User: The target is a flagellar motor switch protein FliG C-terminal domain-containing protein from Undibacterium, and the binder is a nanobody.

Target: MTEIVIDTGAKPVQDTSNLIDIGPFFDRFGAAKMAVLMSTDPVVQAILRDVQVRKWIDLSRQDVADSLTYITTKVPALTPEIVANVIHLPVEESENMALKKLYFS

Starting design: QVQLQESGGGSVQAGGSLRLSCVASGSDFVIWGMDWYRQAPGKQRELVAGINYFGRTTYGDFVKGRFTISRDNAKNTVYLQMDSLKPEDTAVYYCAASQRFFGRESYDYWGHGTQVTVSS

Modelled complex:
């Protein structure tokens, strides 16, 4: 039996400041996006598949940071500087509009 | 389809050491997280230590540097080295595993537990 858990469930639902839509999350990879998507590393591909089934990505989570760090070891185009920007740049309104409309309206 | 088997429990004098092992077996699978919990009689189950696929570890506050978790991904095995054991560490220790990459509280599998008894 499998139970899907996206978040801990104890967090206030109104705090969306670190939540990003899946498309914009991939777009933050910038010039590295295609290299990541085309990686032949099976763990990279497993990470990407799991991302695609999420309602959103919470950029404050340690498992997100760990996953991106792993990808930098397999995909040289995804540099640690790009990863720092993915995680730490403030989420823009255009980057979380869908999740806000669907789940927090 | 995945079975978790703990081993290494037993009785030890206070100040002693034990090493617990948890082996995951079954069909082809990747275990993203493997954690140790413990439960003493009359108490709630509590996290002892956790380790994700990439080696990042967490520990319960009561551990205070006495325990070390590690894993061997090739063997689907997690280890808990328990040093400086105290009578209050007496409990059944459970291994738990998740095949989910994202998520903190969802475990897909639990072991049957191994008894650890620390006498003063």
């Amino acid at each position: 039996m499998t139970e899907i858990v996206i978040d801990t469930g104890a967090k206030p639902v109104q705090d969306t400041s670190n939540l990003i839509d899946i498309g914009p999350f991939f777009d933050r990879f910038g010039a590295a996006k295609m290299a990541v998507l085309m990686s032949t590393d099976p763990v990279v591909q497993a990470i990407l598949r799991d991302v695609q089934v999420r309602k959103w990505i919470d950029l404050s989570r340690q498992d997100v940071a760990d996953s991106l760090t792993y990808i930098t070891t397999k995909v040289p185009a995804l540099t640690p500087e790009i990863v720092a920007n993915v995680i730490h740049l403030p989420v823009e309104e255009s980057e979380n509009m869908a999740l806000k409309k669907l789940y927090f309206s | 389809q995945v079975q978790l088997q703990e081993s290494g429990g037993g009785s030890v004098q206070a100040g002693g050491s034990l090493r617990l092992s948890c082996v995951a077996s079954g069909s082809d699978f990747v275990i993203w997280g493997m954690d140790w919990y413990r439960q003493a009689p009359g108490k709630q189950r509590e996290l002892v230590a956790g380790i994700n696929y990439f080696g990042r570890t967490t520990y319960g506050d009561f551990v205070k540097g006495r325990f070390t978790i590690s894993r061997d991904n090739a063997k689907n095995t997690v280890y808990l080295q328990m040093d400086s054991l105290k009578p209050e560490d007496t409990a059944v220790y459970y291994c738990a595993a998740s095949q989910r990459f994202f998520g903190r509280e969802s475990y897909d599998y639990w072991g049957h537990g191994t008894q650890v008894t620390v006498s003063s």

How does this design sit on the target?

Advisor: The prediction cannot place it with any confidence. All structures and binding changes here come from a computer model assessing predicted interfaces, with nothing measured. Residues are numbered sequentially along each chain, without an antibody numbering scheme.

User: What comes of R to S at position 100, in the nanobody's CDR3?

Advisor: This variant outperforms the start in silico and becomes the best design so far. With R100 there is no reliable placement, whereas S100 just brushes the target's D50 and R54. A small, neutral side chain may fit there more easily than a long one sharing R54's charge.

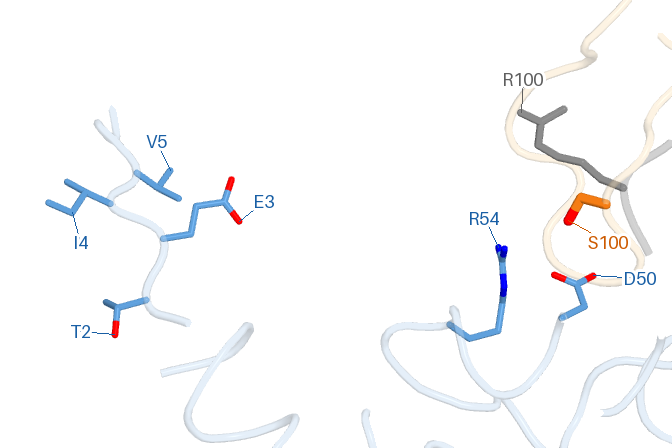
R to S at position 100, with the old side chain in gray, the new in orange, and target residues, including D50 and R54, in blue. Each close-up shows one of several predicted models, with close polar atoms joined by dashes; the text goes by what most predictions agree on, which may be fewer bonds.

User: And W to P at position 32, in CDR1?

Advisor: It outperforms the best design so far by a wide margin in silico and is kept. W32 rests against the target's A46, while P32 has no lasting contact. Elsewhere, the binder's F54 gains contact with target I47, and its G103 backbone forms a hydrogen bond to target D63. Removing the bulky ring plausibly lets the other loops settle.

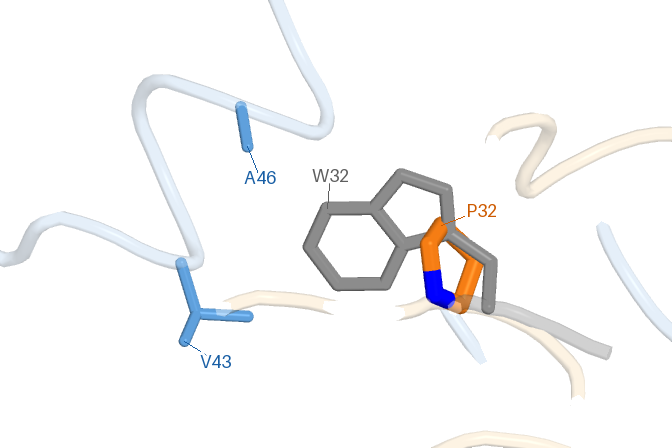
W to P at position 32, with target V43 and A46.

User: How about Y to I at position 53, in CDR2?

Advisor: The variant underperforms in silico, so Y53 stays. Both side chains lie against the target's V43, and the contacts alone do not explain the difference.

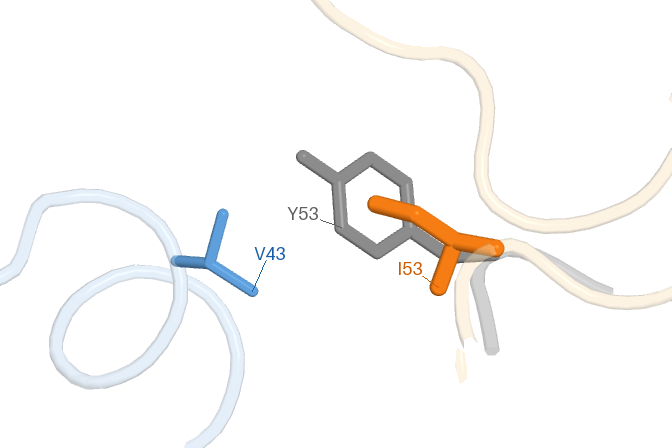
Y to I at position 53, with target V43.

User: What does M to L at position 34 do?

Advisor: In silico it is about level with the best design so far, and M34 remains. Neither side chain at this CDR1 position consistently meets the target.

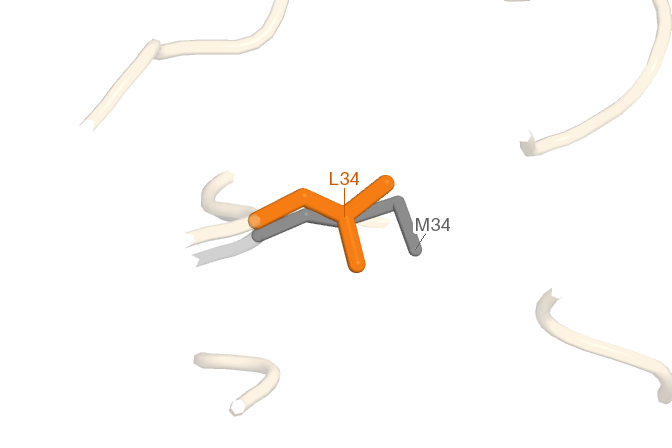
M to L at position 34, with no target residue close enough to show.

User: And E to G at position 105?

Advisor: Predicted binding is essentially unchanged, and the mutation is not kept. This CDR3 residue forms no regular contact either way, so its charge seems to matter little.

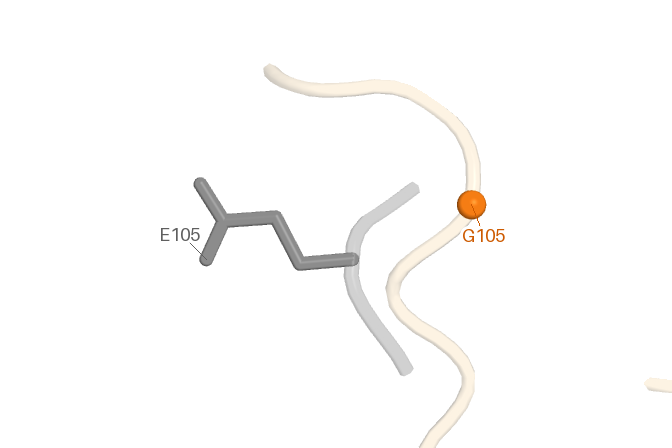
E to G at position 105, with no target residue in drawing range.

User: What about S to Y at position 100?

Advisor: Tyrosine underperforms serine in silico, so S100 stays. Serine grazes the target's D50 and R54, while tyrosine presses against D50 alone. Closer contact brings no benefit here, which suggests that the spot prefers a small residue.

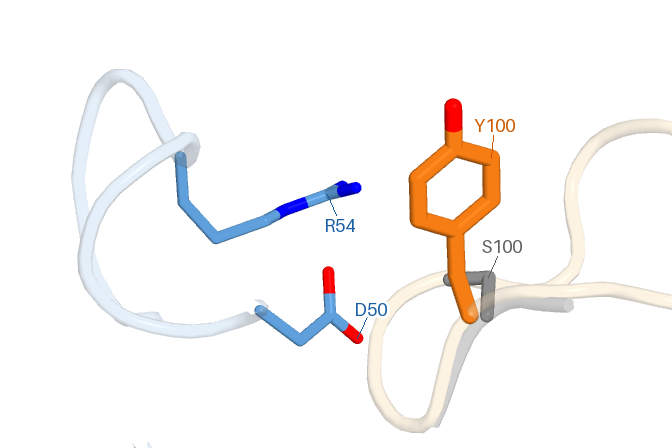
S to Y at position 100, with target D50 and R54.

User: How do F to Y at position 54 and F to L at position 101 fare together?

Advisor: They underperform heavily in silico, and neither is kept. In CDR2, the binder's F54 lies against target I47, D66, S67 and Y70; tyrosine adds a hydrogen bond to S67 but loses I47. In CDR3, F101 covers target A46, I47 and D50; leucine keeps the backbone hydrogen bond to D50 but no longer nestles against it. The binder's F102 also trades target D63 for I47 and I57. This variant cannot separate the effects of the two mutations.

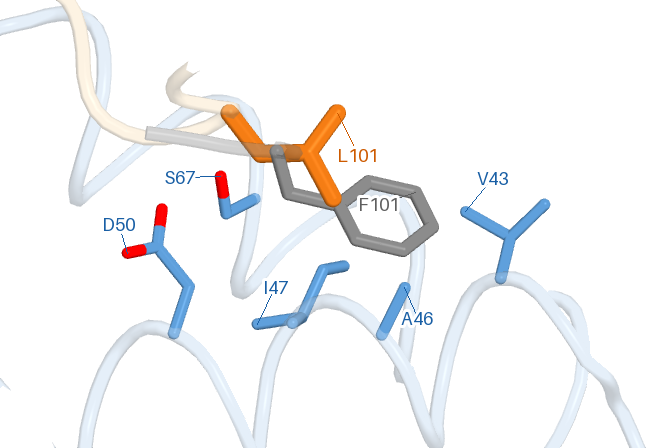
F to L at position 101, with target V43, A46, I47, D50 and S67.

User: What happens with F to E at position 102?

Advisor: It underperforms drastically in silico and is dropped. The F102 ring in CDR3 sits among the target's D50, V51, D63, V64 and S67, and with glutamate the nanobody can no longer be placed reliably. The likely reason is that a negative charge replaces a hydrophobic anchor in a site already bordered by aspartates.

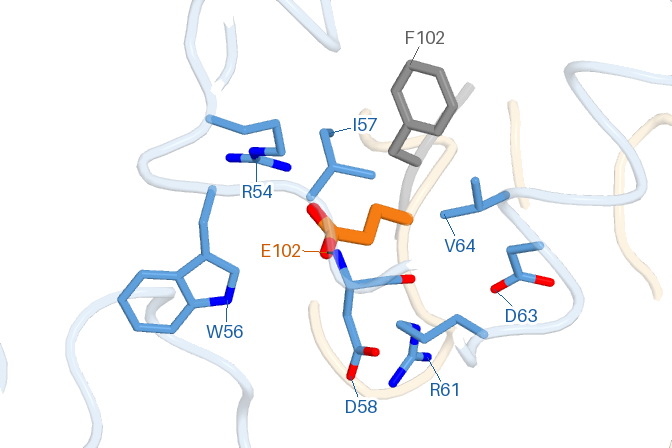
F to E at position 102, with target residues including R54, R61, D63 and V64.

User: What about T to P at position 57, T to E at position 58 and S to P at position 106?

Advisor: Together they outperform the best design so far in silico, and all three carry forward. None of these CDR2 and CDR3 positions holds a contact with the target before or after. Prolines can stiffen loops, but that explanation is a guess, and no single mutation can take the credit.

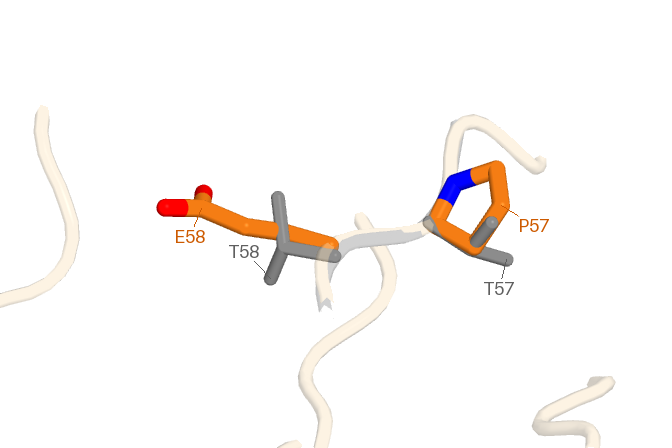
T to P at position 57 and T to E at position 58, with no target residue near enough to appear.

User: And F to L at position 101 on its own?

Advisor: A large loss: it underperforms in silico, and F101 stays. Leucine again keeps target A46, I47 and the backbone hydrogen bond to D50, but gives up the close fit against D50. This mutation is damaging by itself, perhaps because leucine lacks the ring's broad face.

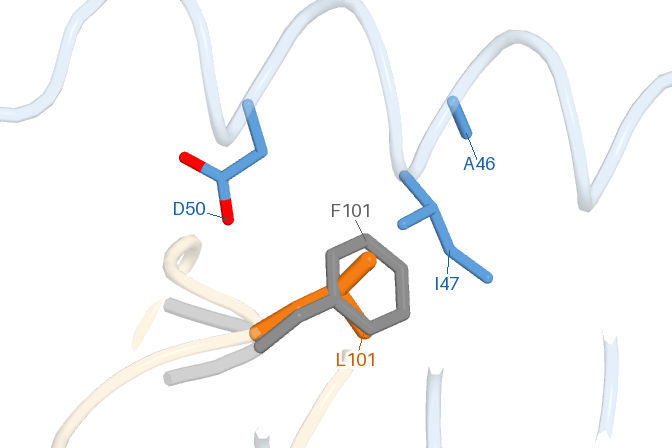
F to L at position 101, with the old binder overlaid on the new pose beside target A46, I47 and D50.

User: What does F to W at position 101 give?

Advisor: Tryptophan underperforms in silico, though less severely than leucine, and is not kept. It retains phenylalanine's contacts and also reaches target V43, as the binder's V30 now does. However, the binder's F54 loses target I47, so the larger ring may be crowding its neighbor.

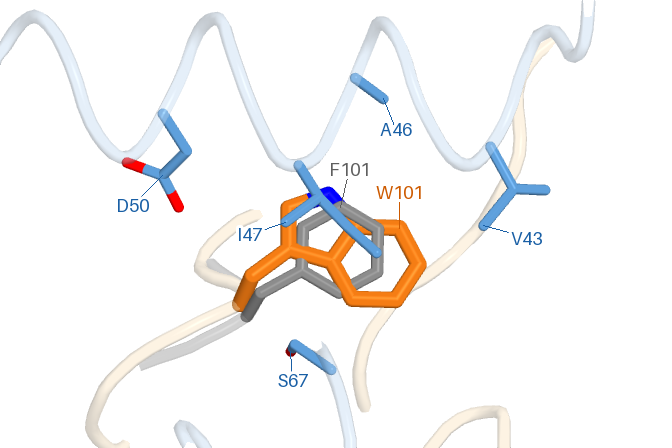
F to W at position 101, with target V43, A46, I47, D50 and S67.

User: How about Y to V at position 53?

Advisor: In silico, this variant underperforms by a long way, so Y53 remains. Valine loses tyrosine's contact with target V43, which the binder's F54 and F101 pick up instead. Taken with the isoleucine result, this suggests that a long, flat side chain covers V43 better than a short, branched one.

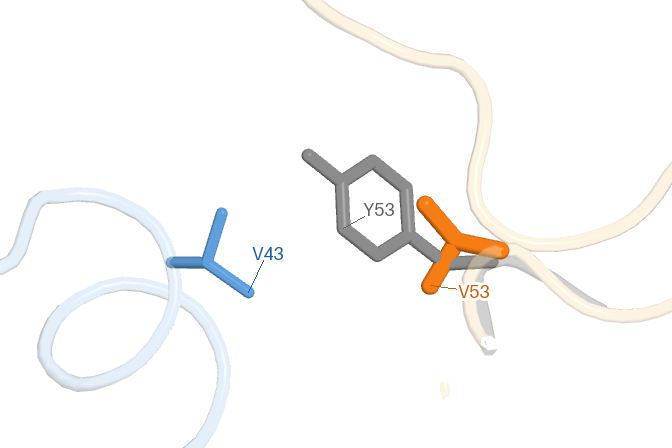
Y to V at position 53, with target V43.

User: And S to D at position 100?

Advisor: Aspartate underperforms in silico and is set aside. In the best design so far, S100 forms a hydrogen bond to target R54. D100 lies against that arginine and makes a salt bridge with it, but also comes close to the negative target D50, while the binder's F102 loses contact with R54. Repulsion may outweigh the new attraction.

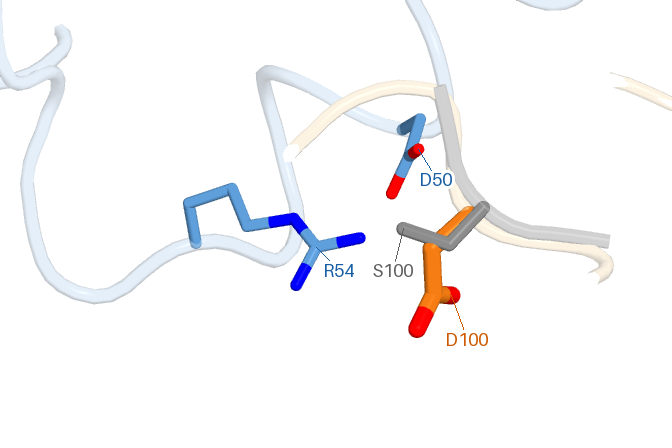
S to D at position 100, with target D50 and R54.

User: What comes of R to Q at position 56, F to I at position 101 and G to A at position 103?

Advisor: The combination underperforms sharply in silico and is discarded. R56, in CDR2, touches target Q62 and forms a salt bridge with D66; glutamine merely rests against D66. I101 keeps phenylalanine's partners, while the backbone hydrogen bond at position 103 switches from target D63 to R54.

The whole pose shifts: the binder's N52 and F54 lose D66 and its F102 loses D63, with new contacts appearing at target V43, Q62 and F25. A weaker hold on the aspartates could explain the loss, but no one mutation can be blamed.

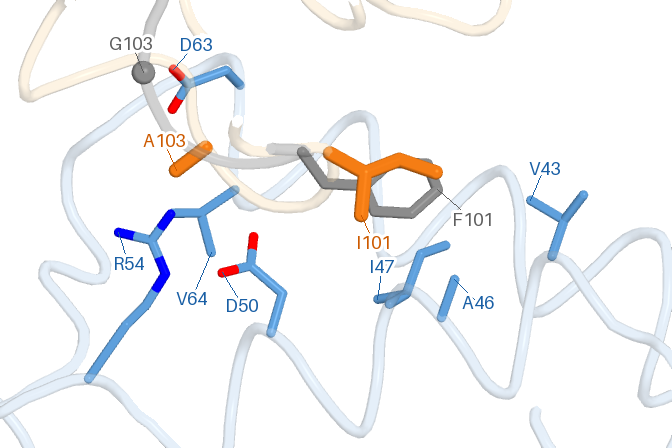
F to I at position 101 and G to A at position 103, with target residues including I47, D50, R54 and D63.

User: What about G to R at position 33 with Y to P at position 107?

Advisor: This pair outperforms the best design so far in silico, and both are kept. Neither the CDR1 position nor the CDR3 position steadily engages the target, before or after, so the contacts leave the gain unexplained.

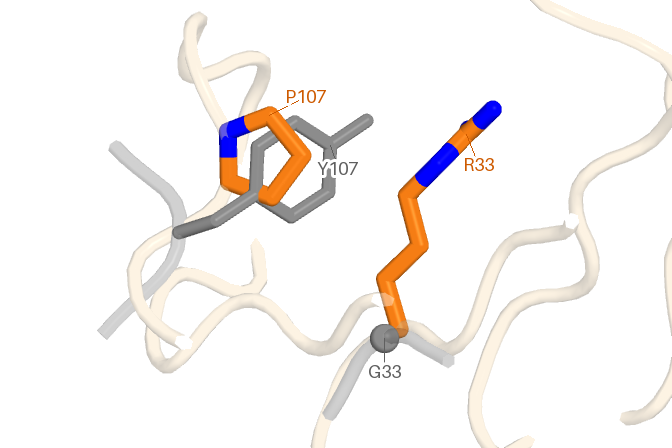
G to R at position 33 and Y to P at position 107, with no target residue close enough to draw.

User: And N to R at position 52 with G to D at position 103?

Advisor: The variant underperforms markedly in silico, so both are dropped. N52, in CDR2, forms a hydrogen bond to target D66. R52 touches D63 and makes a salt bridge with D66, but the binder's R56 loses its own. D103 keeps the backbone bond to target D63 while placing a like charge beside it. The binder's S100 also switches from target R54 to D50, and F101 gains V43. Competition for D66 and repulsion at D63 may both contribute.

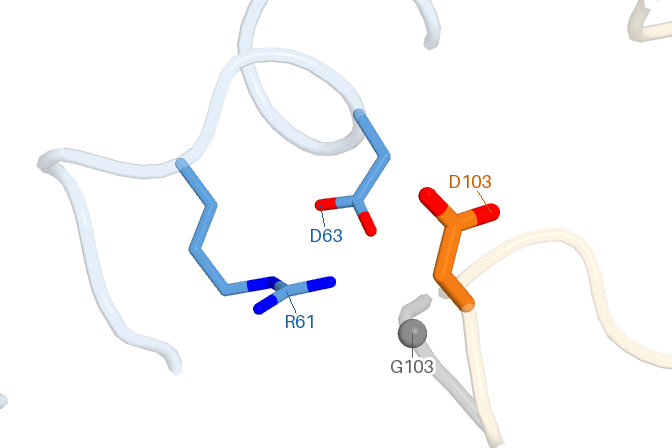
G to D at position 103, with target R61 and D63.

User: How does F to V at position 101 do?

Advisor: Valine greatly underperforms phenylalanine in silico and is not kept. The backbone bond to target D50 survives, but the snug contacts with A46, I47 and D50 vanish, and the binder's G103 loses its bond to D63. The binder's F54 gains target V43 and its S100 bonds to D50, apparently without compensating. Valine is probably too small to fill the site.

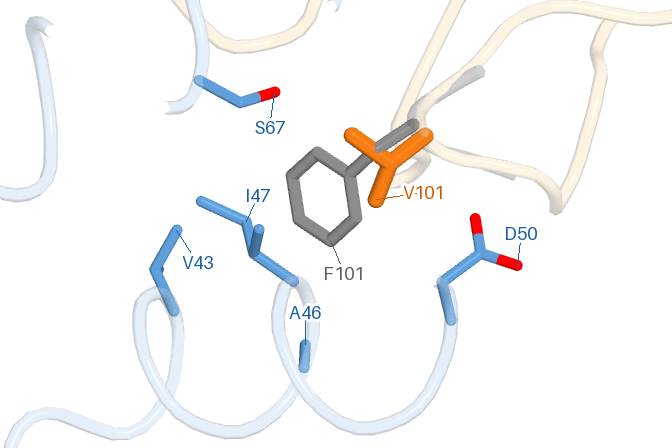
F to V at position 101, with target V43, A46, I47, D50 and S67.

User: Which design is best overall?

Advisor: The one carrying P32, R33, P57, E58, S100, P106 and P107. It far outperforms the start in silico, with a confidently predicted interface.

Final design: QVQLQESGGGSVQAGGSLRLSCVASGSDFVIPRMDWYRQAPGKQRELVAGINYFGRPEYGDFVKGRFTISRDNAKNTVYLQMDSLKPEDTAVYYCAASQSFFGREPPDYWGHGTQVTVSS

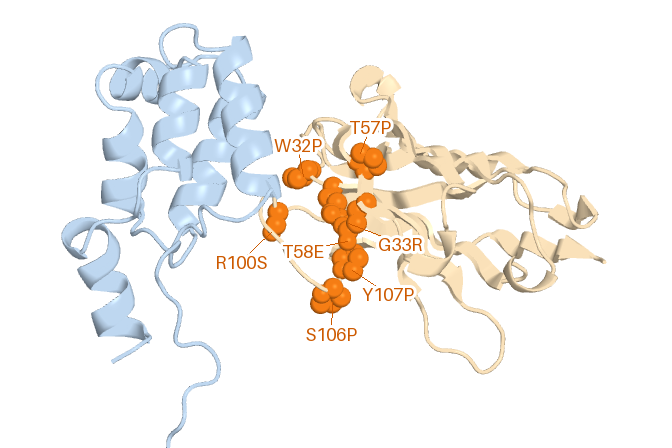
The final complex, with the target in pale blue, the binder in pale orange, and side chains that differ from the start as orange spheres.

User: What does this target want from a binder?

Advisor: The predictions favor aromatic rings on its largely helical surface. The binder's F101 covers target A46, I47 and D50, and F102 fits among D50, V51, D63, V64 and S67. In CDR2, Y53 covers V43, and F54 spans I47, D66, S67 and Y70.

Polar contacts surround these rings. The binder's N52 and R56 hold target D66, the backbones of F101 and G103 bond to D50 and D63, and a small, neutral S100 meets target R54. The preferences at binder positions 52, 54, 56 and 103 are less certain, since they change only in combinations.

The predictions disfavor tryptophan at binder position 32, shorter aliphatic side chains at 53 and 101, a larger ring at 101, bulk or charge at 100, and acidic residues near the target's aspartates. They favor keeping the aromatic core intact while exploring the surrounding loop positions, where gains can come without direct contact.